# Fitting a minibinder to ribosomal protein L31

This site on 60S ribosomal protein L31 from Basidiomycota mixes nonpolar side chains with lysines, an arginine and several acidic residues. A binder has to cover the greasy patches without stranding a charge or hydrogen-bonding group away from water.

Target: MAPTPKQGSKKRVRTALKDVVTREYTVHLQKFVRDKQFKKRTPTAIKGIILFAQRHMGTKDVRIDPKLNEAVWAKGVRYPPRRIRIRLERKRNDDEDAKEKLYTYATHVAGITNFHGLENEVIDAE

Starting binder, 64 residues: GLEDLKVKGYVYLGSAKVGDYTLYFFYNPKTNQYINFLIPDSDESEIIKELEKRVEEYVKKLEQ

None of these binders has been made or tested, and all structures and binding effects are predictions. Each mutant is built from the baseline, the best design so far, and compared with it. Replacements act together, so explanations are inferences. Residues belong to the binder unless marked as the target's.

## The binder's sheet and its neighbouring helix

Problem: If the V18L, L23I, Y34R mutant were built, would it beat the baseline at binding?

Solution: Probably not; it is predicted to fall short. Leu18 extends its reach from target Lys47 to target Ile50 and Leu51, but Ile23 gives up target Ile46, and Lys17 loses its backbone hydrogen bond to target Lys47. Arg34 keeps the tyrosine's contacts. Wider nonpolar coverage may not repay these losses.

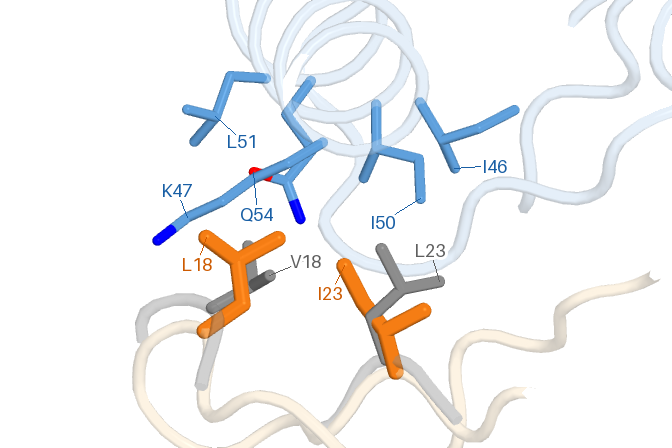
V18L and L23I beside target Ile46, Lys47, Ile50 and Leu51, with old side chains gray, new ones orange and target residues blue. Only one of the repeated predictions is pictured each time, with dashes for its possible hydrogen bonds; only those that persist from model to model count as bonds in the text.

Problem: Would we regret ordering Y21N, L23F, Y58M?

Solution: Probably; predicted binding is far worse, with no reliable bound arrangement. In the baseline, Tyr21 lies against target Lys60 and Asp61, Leu23 against target Ile46, Lys47 and Ile50, and Tyr58 against target Pro66. Removing two rings and adding a third may spoil the fit across the site.

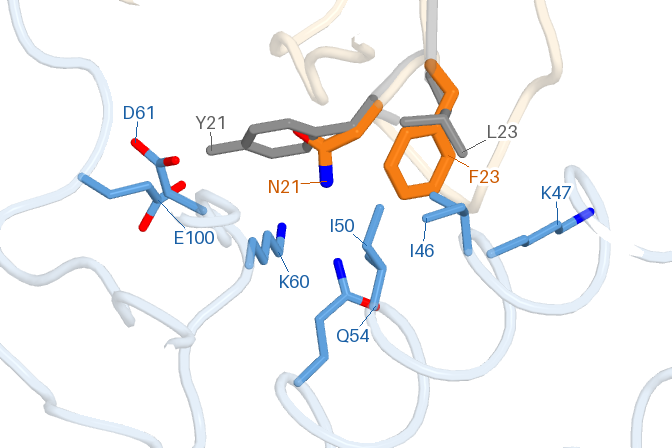
L23F and Y21N overlaid on the baseline pose, near target Ile46, Ile50, Lys60 and Asp61.

Problem: Would Y34E, L38N, K61F bind less well than the baseline?

Solution: Yes, much less well in the prediction, which finds no convincing placement. Tyr34 normally covers target Trp73, and Leu38 covers target Ile50 and Val62; polar substitutes seem ill suited to both patches. Phenylalanine also cannot make Lys61's hydrogen bond to target Tyr105.

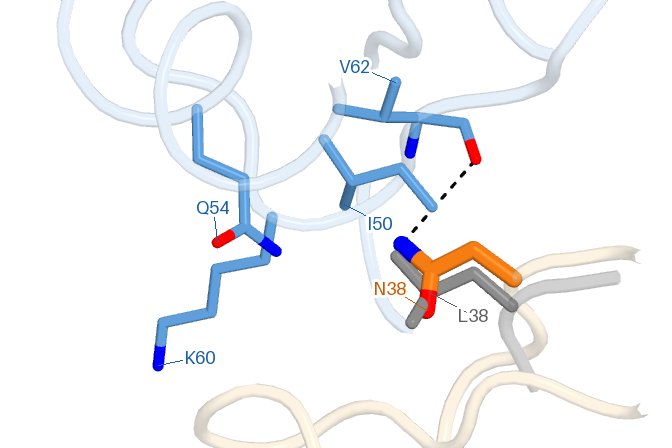
L38N near target Ile50 and Val62.

Problem: Would L23M, L38Q, Y58F outcompete the baseline?

Solution: No, it is expected to lose heavily, and its position on the target is uncertain. Both original leucines touch target Ile50, which may be poorly served by a flexible methionine and a polar glutamine. Phe58 lacks the hydroxyl with which Tyr58 can hydrogen-bond to target Asn69.

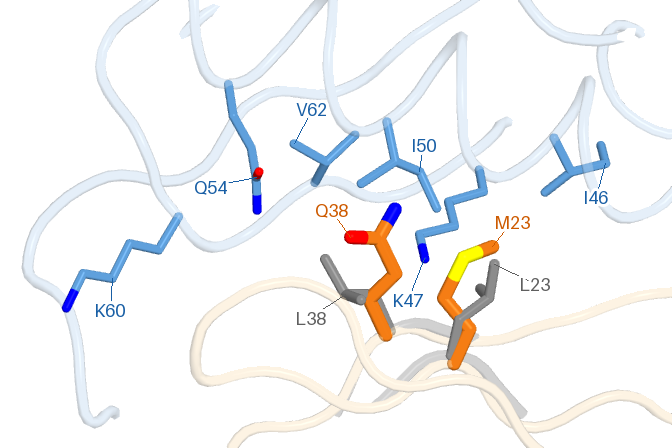
L38Q and L23M overlaid on the baseline pose, near target Ile46, Ile50 and Val62.

Problem: If L23I, N36P, K60E were built, would it beat the baseline?

Solution: Most likely, yes; predicted binding improves. On the third strand, Asn36 touches target Ile46 and hydrogen-bonds to target Asn69 and Trp73. Pro36 trades those bonds for packing against target Ile46, Ile64 and Asn69, and its compact ring plausibly suits this partly nonpolar spot. Nearby, Gln33 gains contact with target Trp73, while Tyr34 reaches target Pro43 and adds a backbone bond to target Trp73. Ile23 gives up target Ile46, the first strand loses its hold on target Lys47, and Glu60 makes no lasting contact. All three replacements enter the baseline.

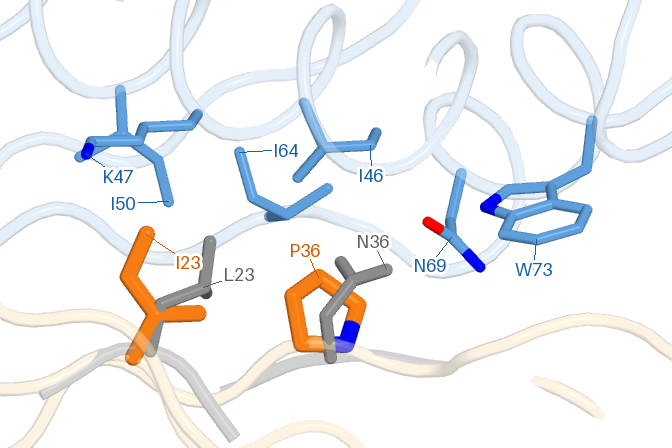
N36P and L23I among target Ile46, Ile50, Ile64, Asn69 and Trp73.

## The helix face and the strands beside it

Problem: Would we regret ordering Q33D, E46K, K61L?

Solution: Probably; computed binding drops sharply. Leu61 still meets target Pro66 but cannot hydrogen-bond to target Tyr105. Asp33 leaves target Trp73 and only grazes target Asn69, while position 46 stays clear of the target. Shortening the side chains at 33 and 61 may loosen this end of the interface.

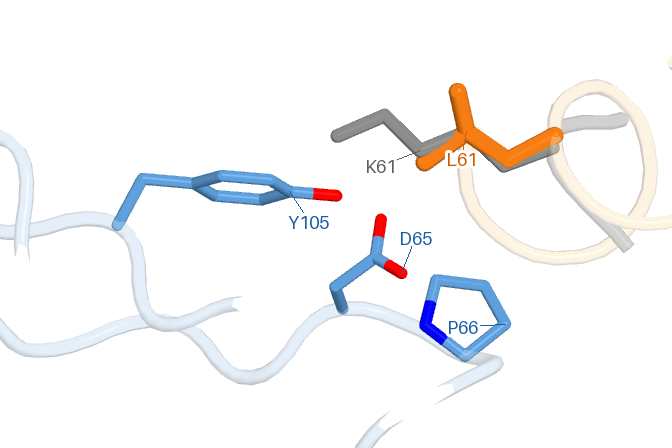
K61L near target Asp65, Pro66 and Tyr105.

Problem: Would Y21R, R54N, K61R bind less well than the baseline?

Solution: Yes, the predicted loss is large. Arg21 bonds to the backbone of target Lys60 but loses target Asp61. Asn54 removes a positive charge near target Arg63, along with the packing there. Arg61 keeps the bond to target Tyr105 but leaves target Pro66. Lost packing may outweigh the relief from repulsion.

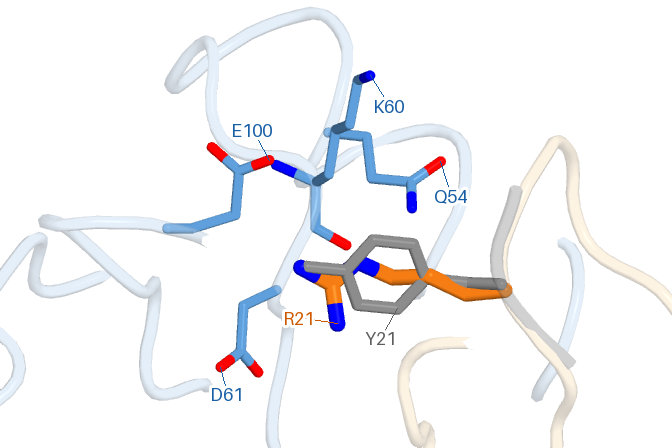
Y21R near target Lys60, Asp61 and Glu100.

Problem: Would D20L, L38K, Y58F outcompete the baseline?

Solution: No, it is predicted to trail far behind, without a dependable binding mode. Leucine cannot form Asp20's salt bridge to target Lys60, and Lys38 puts a charge where leucine covers target Val62. Either could be costly, and Tyr58, against target Pro66, also loses its hydroxyl.

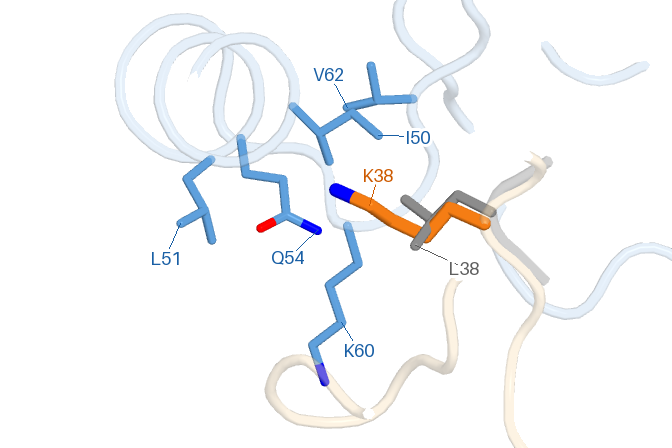
L38K overlaid on the baseline pose, near target Ile50, Lys60 and Val62.

Problem: If Y21R, P40G, R54K were built, would it beat the baseline?

Solution: Probably not; it falls far short in the prediction. Arg21 now keeps both of the tyrosine's partners, but Gly40 loses the proline's contact with target Lys99. Lys54 stays close to the like charge of target Arg63 without arginine's packing. Glycine may also make the strand's end too flexible.

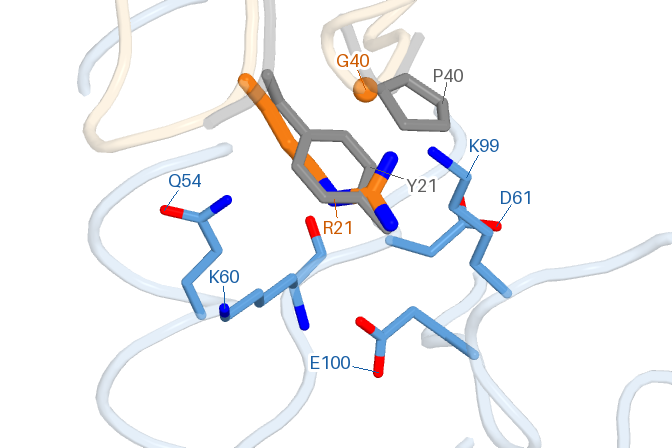
Y21R and P40G near target Lys60, Asp61 and Lys99.

Problem: Would we regret ordering Q33H, Y58F, L62M?

Solution: Probably; predicted binding worsens. Phe58 adds target Asp65 and Asn69 to its contact with target Pro66, which Met62 still touches as leucine does. However, His33 leaves target Trp73, and Tyr34 loses its backbone bond there. Extra helix contacts apparently do not ensure a better fit overall.

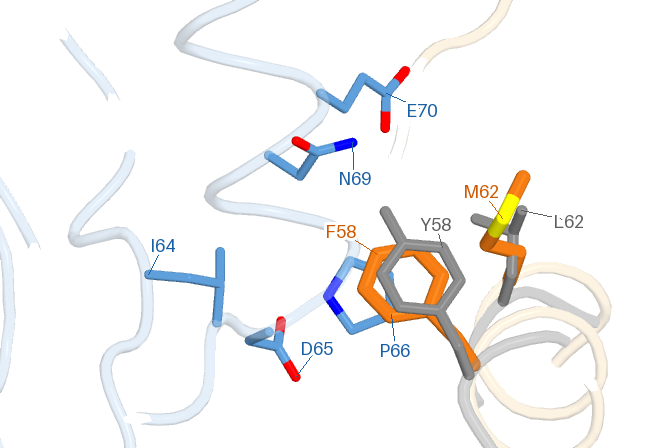
Y58F and L62M near target Asp65, Pro66 and Asn69.

## Nonpolar contacts along the target's helices

Problem: Would F25T, L38M, Y58H bind less well than the baseline?

Solution: Yes, predicted binding is much weaker, and no trustworthy complex emerges. Phe25 and Tyr58 each lay a broad ring against a target proline, Pro43 and Pro66 respectively. Smaller, more polar substitutes likely cover these poorly, and methionine may not reproduce Leu38's fit against target Val62.

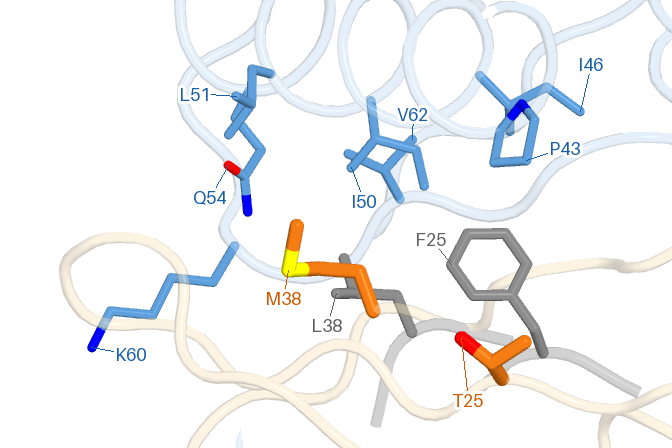
L38M and F25T near target Pro43, Ile46, Ile50 and Val62.

Problem: Would I23T, F25L, L62W outcompete the baseline?

Solution: No, it is expected to lose by a wide margin, with its docking unresolved. Threonine and leucine offer less nonpolar surface where Ile23 meets target Lys47 and Ile50 and Phe25 meets target Pro43. Tryptophan may be too bulky for Leu62's place beside target Pro66.

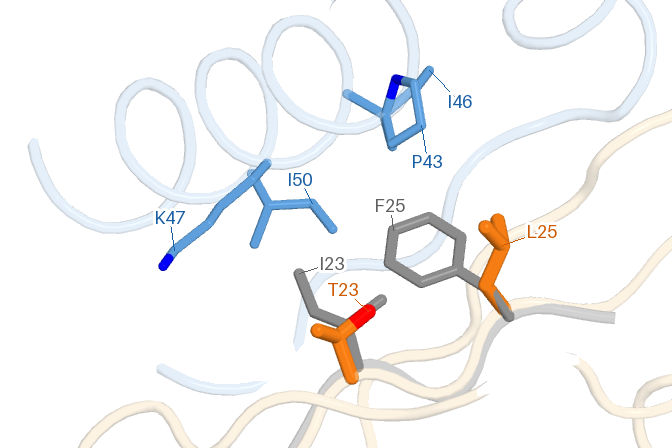
F25L and I23T overlaid on the baseline pose, near target Pro43, Lys47 and Ile50.

Problem: If F25L, S42N, K61Q were built, would it beat the baseline?

Solution: Probably not; it is predicted to be far weaker. Leu25 loses target Pro43 and merely brushes target Trp73. Gln61 keeps target Pro66 but drops the bond to target Tyr105, and Asn42 loses serine's faint contact with target Lys99. Positions 25 and 61 may need their original reach.

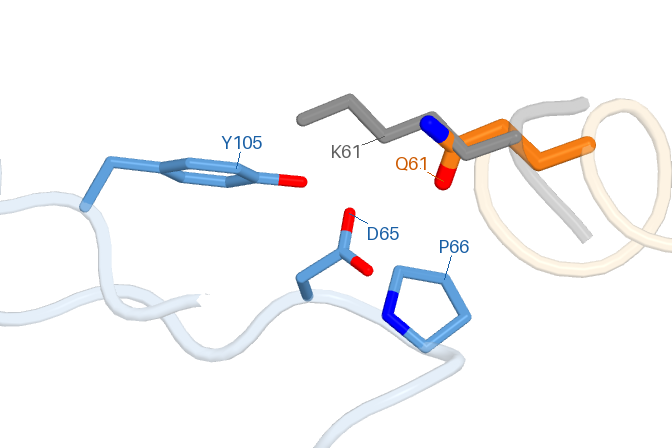
K61Q near target Asp65, Pro66 and Tyr105.

Problem: Would we regret ordering Q33I, Y34A, K61R?

Solution: Probably; computed binding declines. Ile33 still touches target Trp73, and Arg61 retains both of lysine's partners. Ala34 keeps the bonds to target Asn69 and Trp73, which come from the backbone, but no longer reaches target Pro43. The missing ring surface is one possible cost.

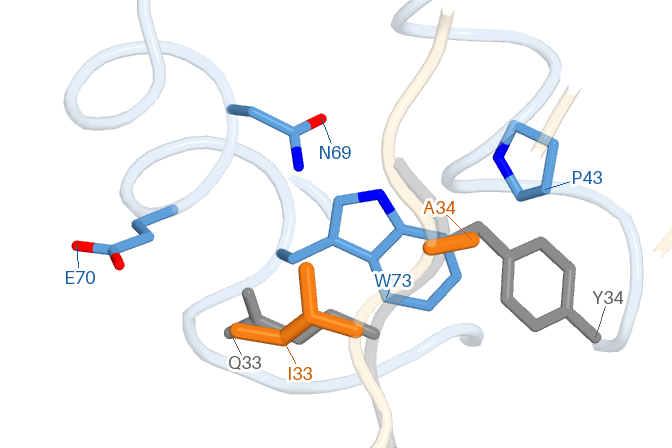
Y34A and Q33I near target Pro43, Asn69 and Trp73.

Problem: Would Y21H, F25M, L38I bind less well than the baseline?

Solution: Yes, far less well by prediction. His21 exchanges packing on target Asp61 for a hydrogen bond to target Glu100, and Ile38 adds target Ile50 to target Val62. Yet Met25 hardly reaches target Pro43, Tyr34 leaves it, and Pro36 shifts from target Ile64 toward target Ile50. Poorer cover of that proline may contribute.

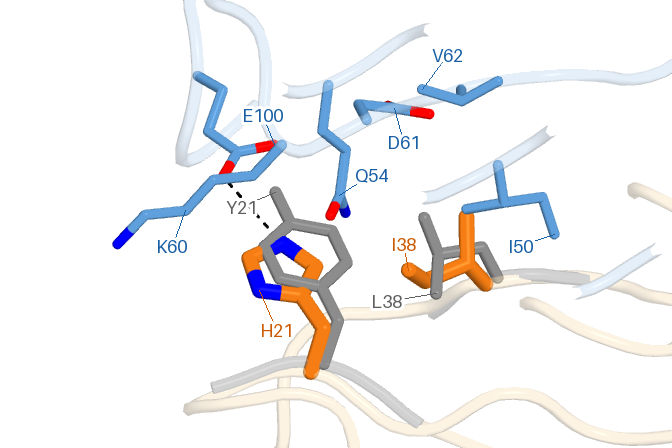
L38I and Y21H near target Ile50, Lys60, Val62 and Glu100.

## The sheet's edges and the rim of the site

Problem: Would G14F, A16M, K17P outcompete the baseline?

Solution: Yes, plausibly; it is predicted to bind better. Gly14 and Ala16, on the first strand, have no steady partners. Phe14 and Met16 both reach target Pro43, and Met16 also lies along target Lys47, whose hydrocarbon stem suits a nonpolar neighbour. Where Lys17 only skims that lysine, Pro17 makes a backbone hydrogen bond to it, and Val18 now packs against target Lys47 and Leu51. Engaging this strand seems to outweigh losing Gln33's contact with target Trp73, Tyr34's backbone bond there, and Tyr34's contact with target Pro43. All three replacements join the baseline.

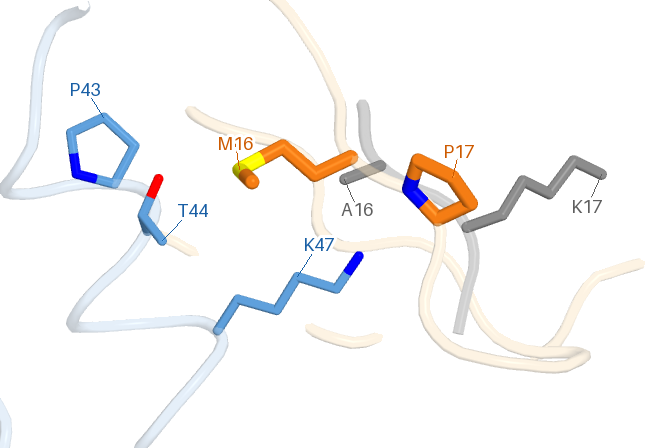
A16M and K17P near target Pro43, Thr44 and Lys47.

Problem: If M16S, R54F, K61Y were built, would it beat the baseline?

Solution: Probably not; the predicted shortfall is large, and the binder finds no credible seat. Serine is likely too short to span target Pro43 and Lys47 as Met16 does. Rigid rings may also fit poorly where flexible Arg54 meets target Arg63 and Lys61 meets target Pro66 and Tyr105.

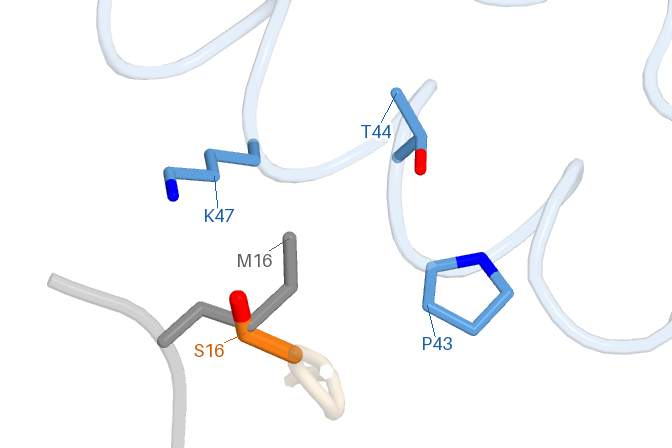
M16S near target Pro43, Thr44 and Lys47.

Problem: Would we regret ordering L13A, P17K, Y34R?

Solution: Probably; predicted binding weakens. Position 13 touches the target in neither form, Lys17 keeps the backbone bond to target Lys47, and Arg34 keeps tyrosine's contacts with target Asn69 and Trp73. Glu57 loses a salt bridge to target Arg63, but Arg54 gains one to target Asp61. The contacts do not clearly explain the decline.

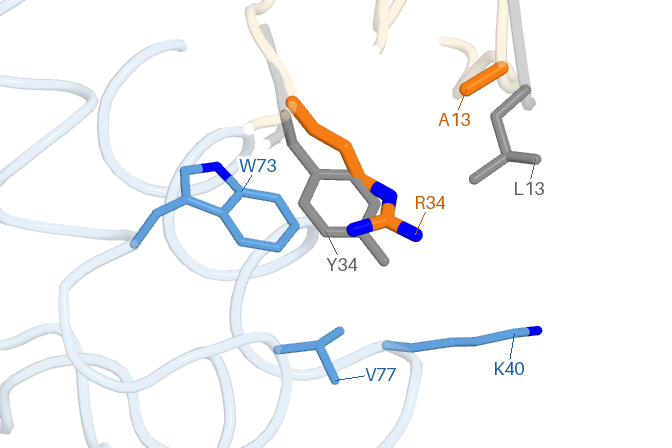
Y34R and L13A, shown with target Lys40, Trp73 and Val77.

## What this target asks of a binder

The best design carries G14F, A16M, K17P, L23I, N36P and K60E, and is predicted to bind far better than the start, with a confidently modelled interface.

Final binder: GLEDLKVKGYVYLFSMPVGDYTIYFFYNPKTNQYIPFLIPDSDESEIIKELEKRVEEYVEKLEQ

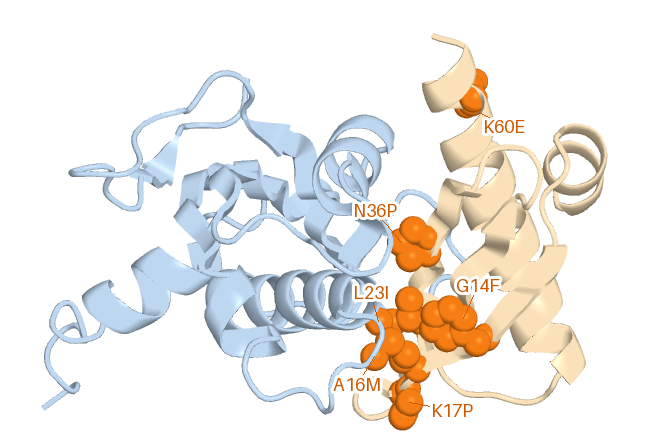
The final complex, with the target pale blue, the binder pale orange and side chains that differ from the start as orange spheres.

The predictions favor continuous nonpolar cover of the target helix from Pro43 to Leu51. Large side chains at binder positions 14, 16 and 25 surround target Pro43, branched ones at 18, 23 and 38 cover target Leu51, Ile50 and Val62, and a compact proline at 36 meets target Ile46. Backbone hydrogen bonds at 17 and 34 hold target Lys47 and Asn69.

Around that core, they favor tyrosines at 21, 34 and 58, against target Lys60, Trp73 and Pro66 respectively, with Lys61 and Leu62 also meeting that proline. Asp20, Lys53 and Glu57 supply complementary charges for target Lys60, Asp95 and Arg63.

No replacement is tested alone, so the cautions rest on combinations. The predictions argue against polar or charged groups at 38, shrinking the side chains at 16 or 25, and giving up the tyrosines or Lys61. Even conservative swaps at 38 and 61 appear only in mutants with weaker predicted binding, so the favored course is to preserve those fits while adding nonpolar contact along the first strand.